The target is flavodoxin from an unclassified Clostridioides.

Target sequence: MSKKNIVLYFSSSSNTKRIAEIIQKYTFADIQEILTETPYTKDYNALVKQAQQEIQKGIMPSIKKISYDLSDYDTIFLGTPNWWSTIAPPIATLLNQNNLSGKNIIPFITHGGGGKGHADKDIKKLCPNSKVLDIFDIYGNGGNGAEEKIISWLKRINMHEQK

Starting binder: MSEELKNFVVVEVDGDNIEVGKFEYEGNKFQYSKNKKDEFVHLLPEDKDQPDRSEKERVKELIAEEFGVDVEKVSYIFEL

In silico complex, binder last:
């Protein structure tokens, strides 16, 4: 059976977006950025506080409709920055609003020194009927070695597309 | 207190046994929060333009020494 892959990610800066685009390049997956209906503030300190309150209160902000029918995909690469040691709230909305039963969920997280935090626990809680793989974490936008790190990771999980 | 941590000040926060403070390292401003219930110390750069990785890792080491905790208990908790 033909396998179809999609990259779904939220990005506040270019960091998570860059990693998502590299994954897409070496898997030939479809790709969709997750956008909130109401954009987050561009004021850094206000954003940090808003994110804290949303996560503490379990708030799931509204997201725009995804252009793809997720029932067409066996595997989802799921991208998020590390916000307060976990996934960003728009990713929680995505996971809560969609039936992901039976899918492989391959998380990746960009961070500034906090690693994956407890994001794996939170993803598994929101996807109890999915196969959630170990999180790939990467510092910042991955730097000059980002492609090599991602290719190596994709080979370890048998997702690298050879050509 | 390490001489490398400048302008270190404790800003107490009511509730739940949390100590919050601020400091500078190499001209960059940081906030920490420490929960008395465990040994975790959370770091938050105060500016959008953050220092490079090696500087951020050095700050973790200095904070771990300051509070007498393992460096693995110190982590940055927010990334754009």
């Amino acid at each position: 059976m033909s396998k179809k892959n999609i990259v779904l990610y939220f990005s506040s800066s270019s960091n998570t977006k860059r990693i998502a685009e590299i994954i897409q390049k070496y898997t030939f997956a479809d790709i969709q950025e997750i956008l909130t209906e109401t954009p987050y503030t561009k004021d850094y300190n206000a954003l940090v506080k808003q994110a804290q309150q949303e996560i503490q209160k379990g708030i799931m902000p509204s997201i725009k409709k995804i252009s793809y029918d997720l029932s067409d995909y066996d595997t989802i690469f799921l991208g998020t920055p590390n916000w307060w040691s976990t996934i960003a709230p728009p990713i929680a909305t995505l996971l809560n609003q969609n039936n992901l039963s039976g899918k492989n969920i391959i998380p990746f997280i960009t961070h500034g020194g906090g690693g994956k935090g407890h994001a794996d626990k939170d993803i598994k809680k929101l996807c109890p009927n999915s196969k959630v793989l170990d999180i790939f974490d990467i510092y910042g936008n991955g730097g000059n070695g980002a492609e090599e790190k991602i290719i190596s990771w994709l080979k370890r999980i048998n997702m690298h597309e050879q050509k | 207190m390490s001489e490398e941590l400048k302008n270190f000040v404790v800003v107490e926060v009511d509730g739940d046994n949390i100590e919050v403070g601020k400091f500078e390292y190499e001209g960059n401003k940081f906030q920490y929060s420490k929960n008395k219930k465990d040994e975790f110390v959370h770091l938050l750069p105060e500016d959008k333009d953050q220092p490079d990785r090696s500087e951020k890792e050095r700050v973790k080491e200095l904070i771990a020494e300051e509070f007498g905790v393992d460096v693995e208990k110190v982590s940055y908790i927010f990334e754009l």

All structures and binding outcomes here are computer predictions, not measurements.

## Mutant 1: positions 47 and 77

We begin with leucine in place of the binder's Asp47 and tyrosine in place of Ile77. The predicted call is much weaker binding. Asp47 only grazes target Tyr44, but Ile77, in the binder's terminal loop, rests on target Trp84 and forms backbone hydrogen bonds with it and Ser85. Tyrosine may be too bulky there, though the mutant has no reliable pose to check. The starting design remains the running best.

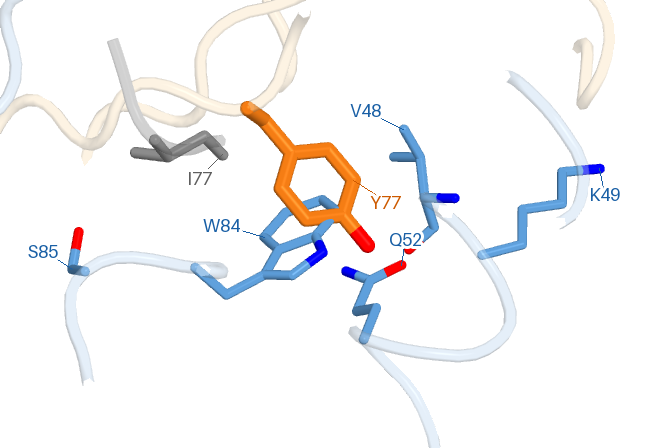
Tyrosine in place of Ile77, overlaid on the earlier pose near target Trp84 and Ser85, with old side chains gray, new ones orange and target residues blue. The close-ups each come from a single predicted structure, whose polar contacts are dashed; the text follows the consensus of the predictions, so the two can differ.

## Mutant 2: positions 52 and 53

Glutamate in place of Asp52, with alanine in place of Arg53, is predicted to weaken binding. Position 52 makes no lasting contact either way, and alanine, in the first helix, still meets target Tyr139. The hydrogen bond to target Gly112 passes from binder Lys56 to Glu79, while Ile77 loses its bond to target Ser85, suggesting a subtly shifted fit.

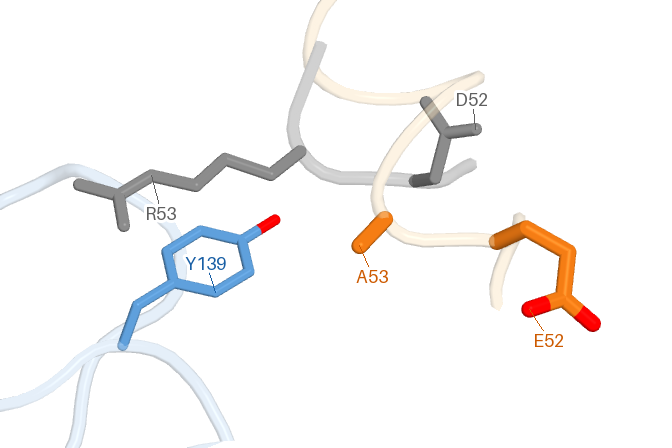
Alanine in place of Arg53 and glutamate in place of Asp52, with target Tyr139.

## Mutant 3: positions 45, 50 and 75

Should aspartate go in place of both Pro45 and Gln50, and phenylalanine in place of Ser75, the expected hold is far weaker. Pro45, on the fourth strand, hydrogen-bonds through its backbone to target Tyr44, while the other two only brush the target. Losing proline's rigidity could matter, but no dependable pose emerges.

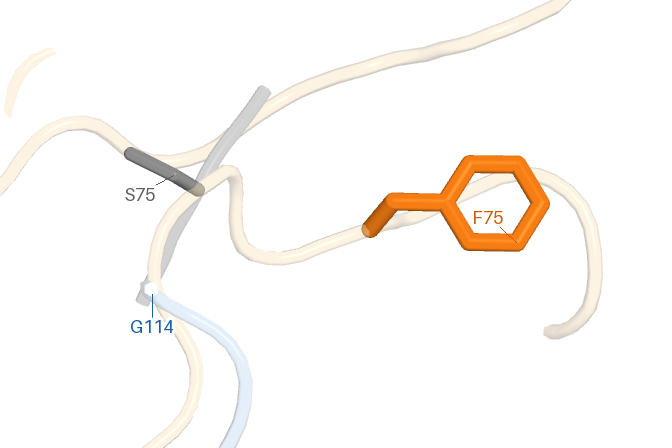
Phenylalanine in place of Ser75, overlaid on the earlier pose beside target Gly114.

## Mutant 4: position 44

Next is methionine in place of Leu44, and the predicted call is reduced binding. Both side chains lie against target Val48, but binder Phe78 loses its packing on target Tyr44. Branched leucine probably shapes this hydrophobic cluster better than flexible methionine does.

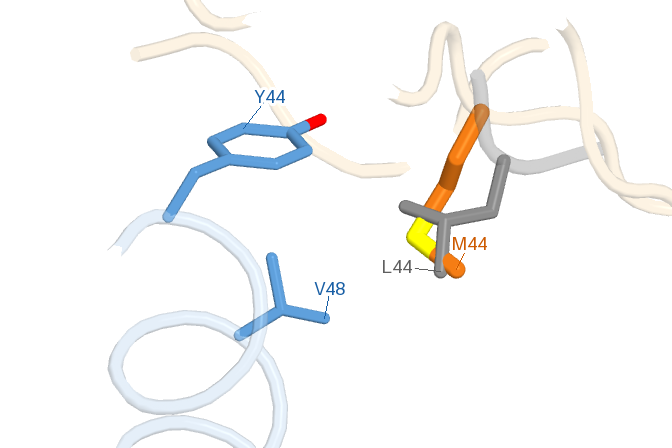
Methionine in place of Leu44, with target Tyr44 and Val48.

## Mutant 5: positions 53, 57 and 80

Lysine in place of both Arg53 and Glu57, with tryptophan in place of Leu80, is computed to weaken binding sharply. The original helix residues touch target Tyr139 and skim Gly113, respectively. Terminal Leu80 leans on target Tyr44 and bonds through its backbone to Ser13. Tryptophan might crowd that corner, but the pose is uncertain.

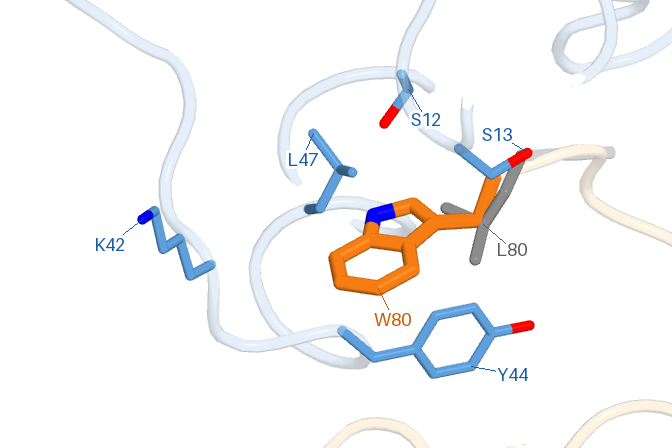
Tryptophan in place of Leu80, near target Ser13, Tyr44 and Leu47.

## Mutant 6: positions 48 and 53

With tryptophan in place of Lys48 and serine in place of Arg53, the target should be held far more weakly, by prediction. Lys48 lies along target Tyr44 from a loop, and Arg53 along Tyr139. An aromatic partner for tyrosine seems reasonable, yet the mutant finds no convincing pose, and the contacts do not say why.

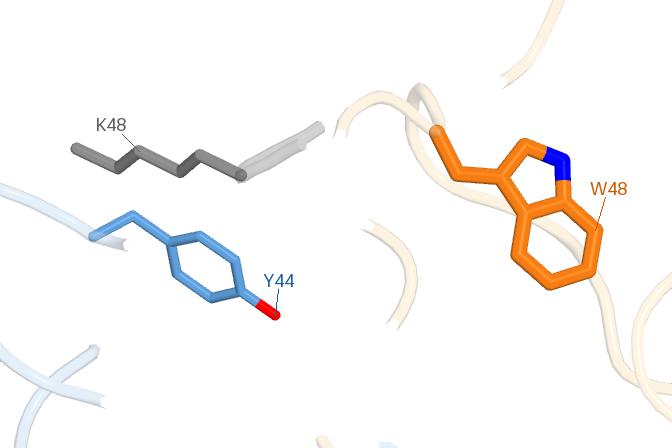
Tryptophan in place of Lys48, overlaid on the earlier pose beside target Tyr44.

## Mutant 7: positions 46, 56 and 76

Here we have tyrosine in place of Glu46, glycine in place of Lys56 and phenylalanine in place of Tyr76. The predicted call is a large loss of binding, with no settled pose. Glu46 is peripheral, and Tyr76 sits on target Gly113. Glycine cannot supply Lys56's hydrogen bond to the backbone of target Gly112 and may loosen the helix, making it a plausible suspect.

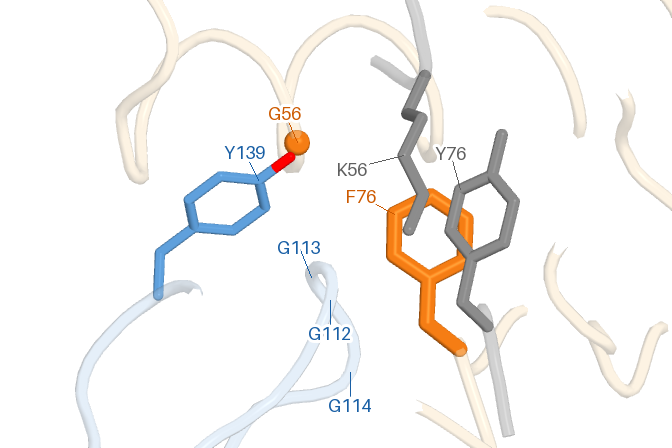
Phenylalanine in place of Tyr76 and glycine in place of Lys56, near target Gly112 to Gly114.

## Mutant 8: positions 44 and 45

Tyrosine in place of Leu44, with leucine in place of Pro45, is predicted to weaken binding. The original pair provides packing on target Val48 and a backbone bond to target Tyr44. Larger residues may unsettle this stretch of strand, though the modelled placement is unreliable.

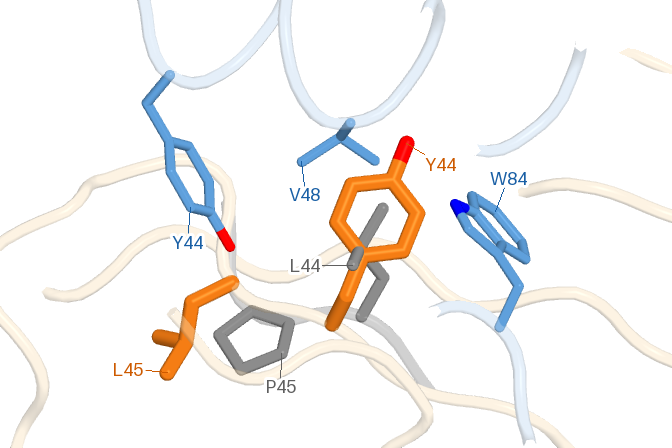
Tyrosine in place of Leu44 and leucine in place of Pro45, near target Tyr44, Val48 and Trp84.

## Mutant 9: positions 47, 76 and 77

Should we put proline in place of Asp47, glutamate in place of Tyr76 and valine in place of Ile77, the expected hold is much weaker. The mutations remove the ring over target Gly113, trim the side chain on Trp84 and constrain a loop near Tyr44. Without a trustworthy pose, their effects cannot be separated.

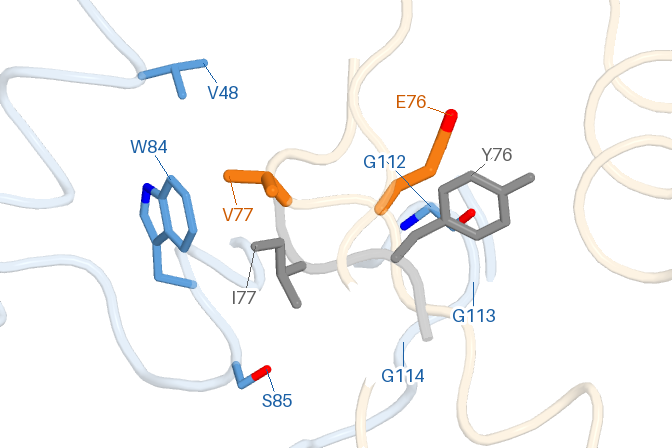
Valine in place of Ile77 and glutamate in place of Tyr76, near target Trp84 and Gly113.

## Mutant 10: positions 50, 57 and 80

This mutant has tryptophan in place of Gln50, glutamine in place of Glu57 and serine in place of Leu80. The predicted call is far weaker binding. Gln50 and Glu57 are marginal contacts, whereas Leu80 covers part of target Tyr44. Small, polar serine would presumably give up that cover, but the pose is unresolved.

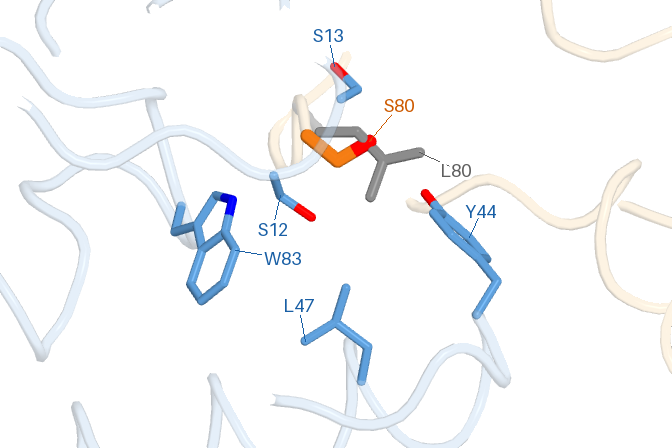
Serine in place of Leu80, near target Ser13, Tyr44 and Trp83.

## Mutant 11: position 44

Histidine in place of Leu44 is computed to weaken binding greatly and leaves no credible pose. Target Val48, which leucine rests against, offers no side-chain hydrogen bonds, so a polar ring is probably a poor partner.

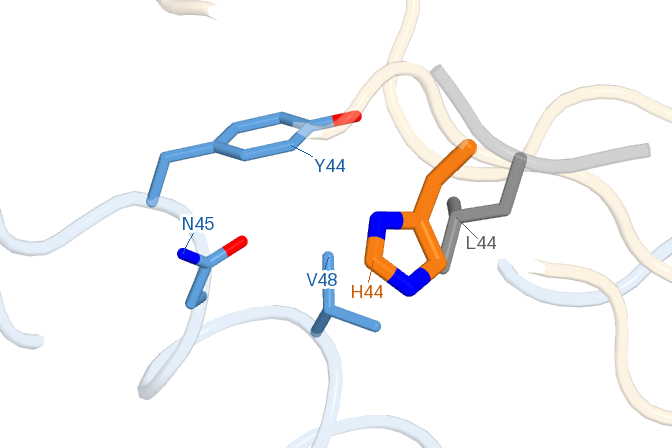
Histidine in place of Leu44, near target Tyr44, Asn45 and Val48.

## Mutant 12: positions 45, 78 and 79

Given asparagine in place of Pro45, tyrosine in place of Phe78 and lysine in place of Glu79, we predict a far weaker hold. Phe78 nestles among target Tyr44, Leu47, Val48, Ala51, Trp83 and Trp84, where a hydroxyl could be costly to bury. Glu79's bond to target Asn15 and Pro45's to Tyr44 are also at stake, and no firm pose distinguishes these possibilities.

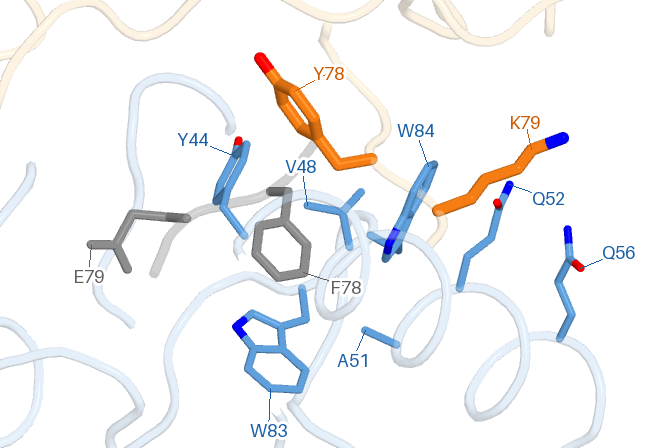
Lysine in place of Glu79 and tyrosine in place of Phe78, overlaid on the earlier pose near target Tyr44, Trp83 and Trp84.

## Mutant 13: position 44

For asparagine in place of Leu44, the predicted call is much reduced binding, without a reliable pose. Asparagine is close to leucine in size, so polarity against target Val48 is the likely problem. Taken with methionine and histidine, it suggests that both shape and hydrophobicity count here.

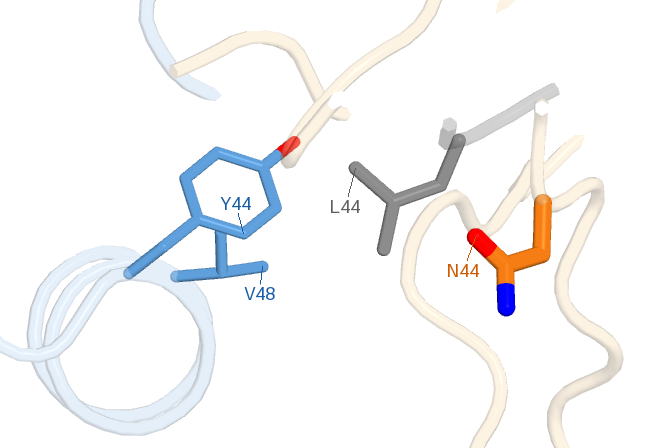
Asparagine in place of Leu44, overlaid on the earlier pose near target Tyr44 and Val48.

## Mutant 14: positions 48 and 75

Alanine in place of Lys48, with leucine in place of Ser75, is predicted to strengthen binding. On the fifth strand, leucine packs against target Gly114, which serine scarcely reaches; glycine's exposed backbone plausibly welcomes the cover. Alanine largely withdraws from target Tyr44, while binder Gln50 settles onto it and Glu46 gains a backbone bond to target Asn45. Either mutation could be responsible, and both enter the new running best.

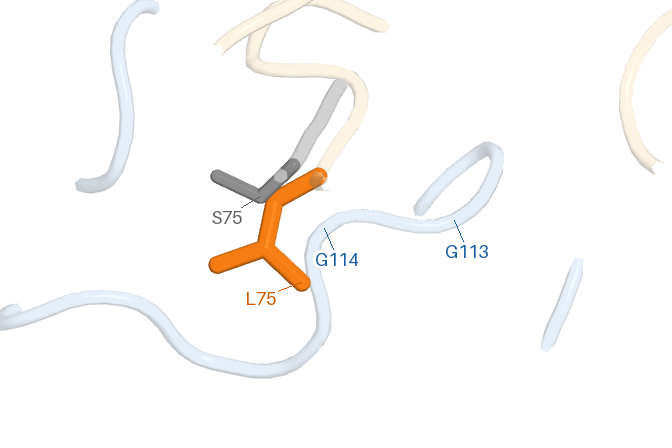
Leucine in place of Ser75, with target Gly113 and Gly114.

## Mutant 15: position 79

Should asparagine go in place of Glu79, the expected hold is tighter. The hydrogen bond to target Asn15 disappears, but the backbone bonds to Asn82 and Trp83 persist, as does packing on His111 and Gly112. No new contact explains the gain; perhaps a shorter, neutral side chain is easier to bury. This becomes the running best.

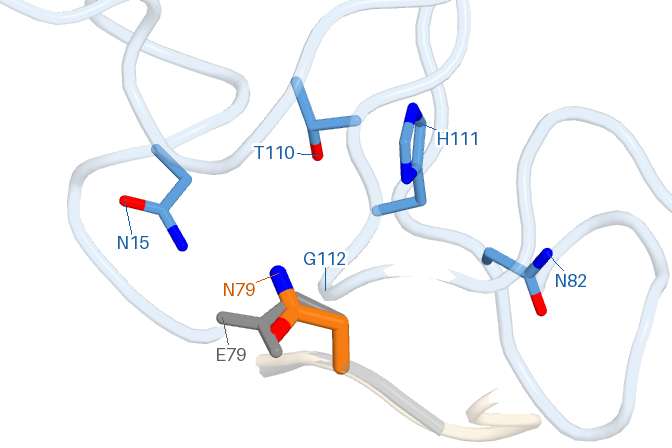
Asparagine in place of Glu79, among target Asn15, Asn82, His111 and Gly112.

## Mutant 16: positions 46, 76 and 79

Now take leucine in place of Glu46, phenylalanine in place of Tyr76 and alanine in place of Asn79. The predicted call is enhanced binding. Leucine gives up the bond to target Asn45. Phenylalanine keeps tyrosine's backbone bonds to target Gly113 and Gly114, and alanine keeps those to Asn82 and Trp83, though both lose packing on Gly112. Binder Lys60 gains a bond to target Gly113, while Arg53 comes near the like-charged target Lys149. No single mutation can be credited, and all three join the running best.

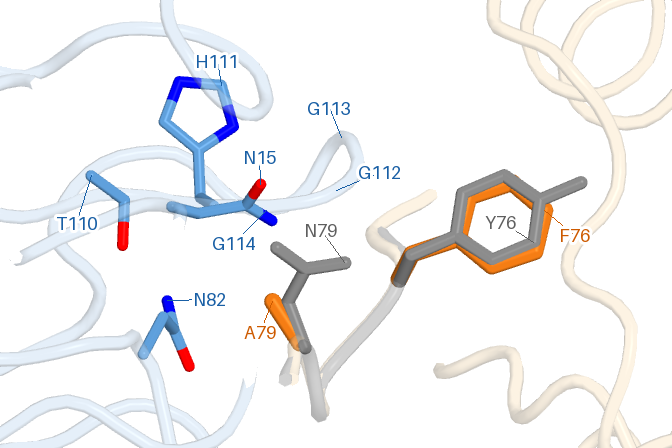
Alanine in place of Asn79 and phenylalanine in place of Tyr76, near target Asn82, His111 and Gly113.

## Mutant 17: positions 52, 53 and 77

Serine in place of Asp52, glutamate in place of Arg53 and valine in place of Ile77 are together computed to weaken binding. Serine, like aspartate, only skirts target Tyr139. Glutamate stays on that ring and removes the like-charge pairing with target Lys149, and valine retains isoleucine's contacts. Binder Gln50, however, loses a hydrogen bond to target Tyr44. That loss or valine's smaller surface may contribute, and the mutations are dropped.

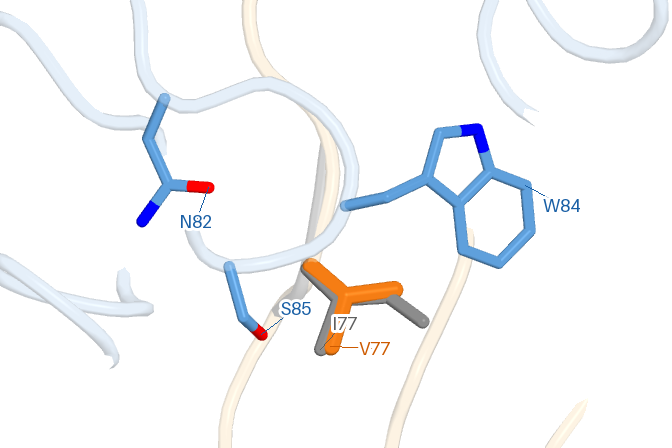
Valine in place of Ile77, with target Asn82, Trp84 and Ser85.

## What the target wants

The best design overall is mutant 16, with a confidently modelled interface and predicted binding far stronger than at the start.

Final binder: MSEELKNFVVVEVDGDNIEVGKFEYEGNKFQYSKNKKDEFVHLLPLDADQPDRSEKERVKELIAEEFGVDVEKVLFIFAL

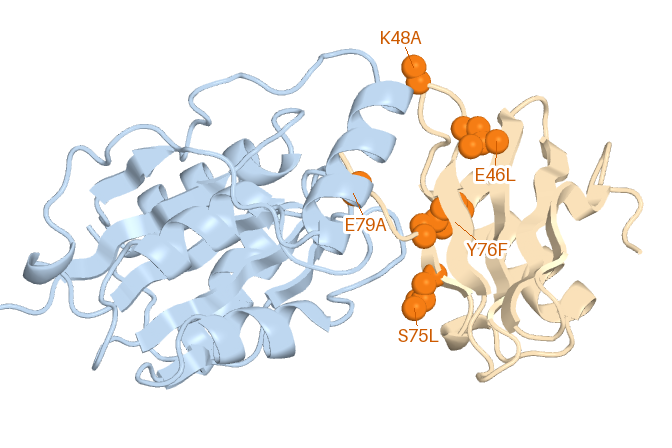
The final complex, with the target pale blue, the binder pale orange and side chains that differ from the start as orange spheres.

The predictions favor a binder whose residues 76 to 80 hydrogen-bond through their backbone to the target's loops at Gly113 and Gly114, Asn82 to Ser85, and Ser13. Along this stretch, the favored design has Phe76 over target Gly113, Ile77 on Trp84, Phe78 in the hydrophobic pocket and Leu80 on Tyr44, although those positions were only varied alongside others. Position 79 appears to prefer a small, neutral side chain, and leucine at 75 covers target Gly114.

At binder position 44, leucine against target Val48 is favored over every alternative tried. Binder Pro45 and Gln50 engage target Tyr44, while Lys56 and Lys60 reach the backbone of target Gly112 and Gly113. The predictions discourage polar residues at 44 and, less certainly, replacing Pro45, Arg53, Ile77 or Leu80, since every combination that does so fares worse.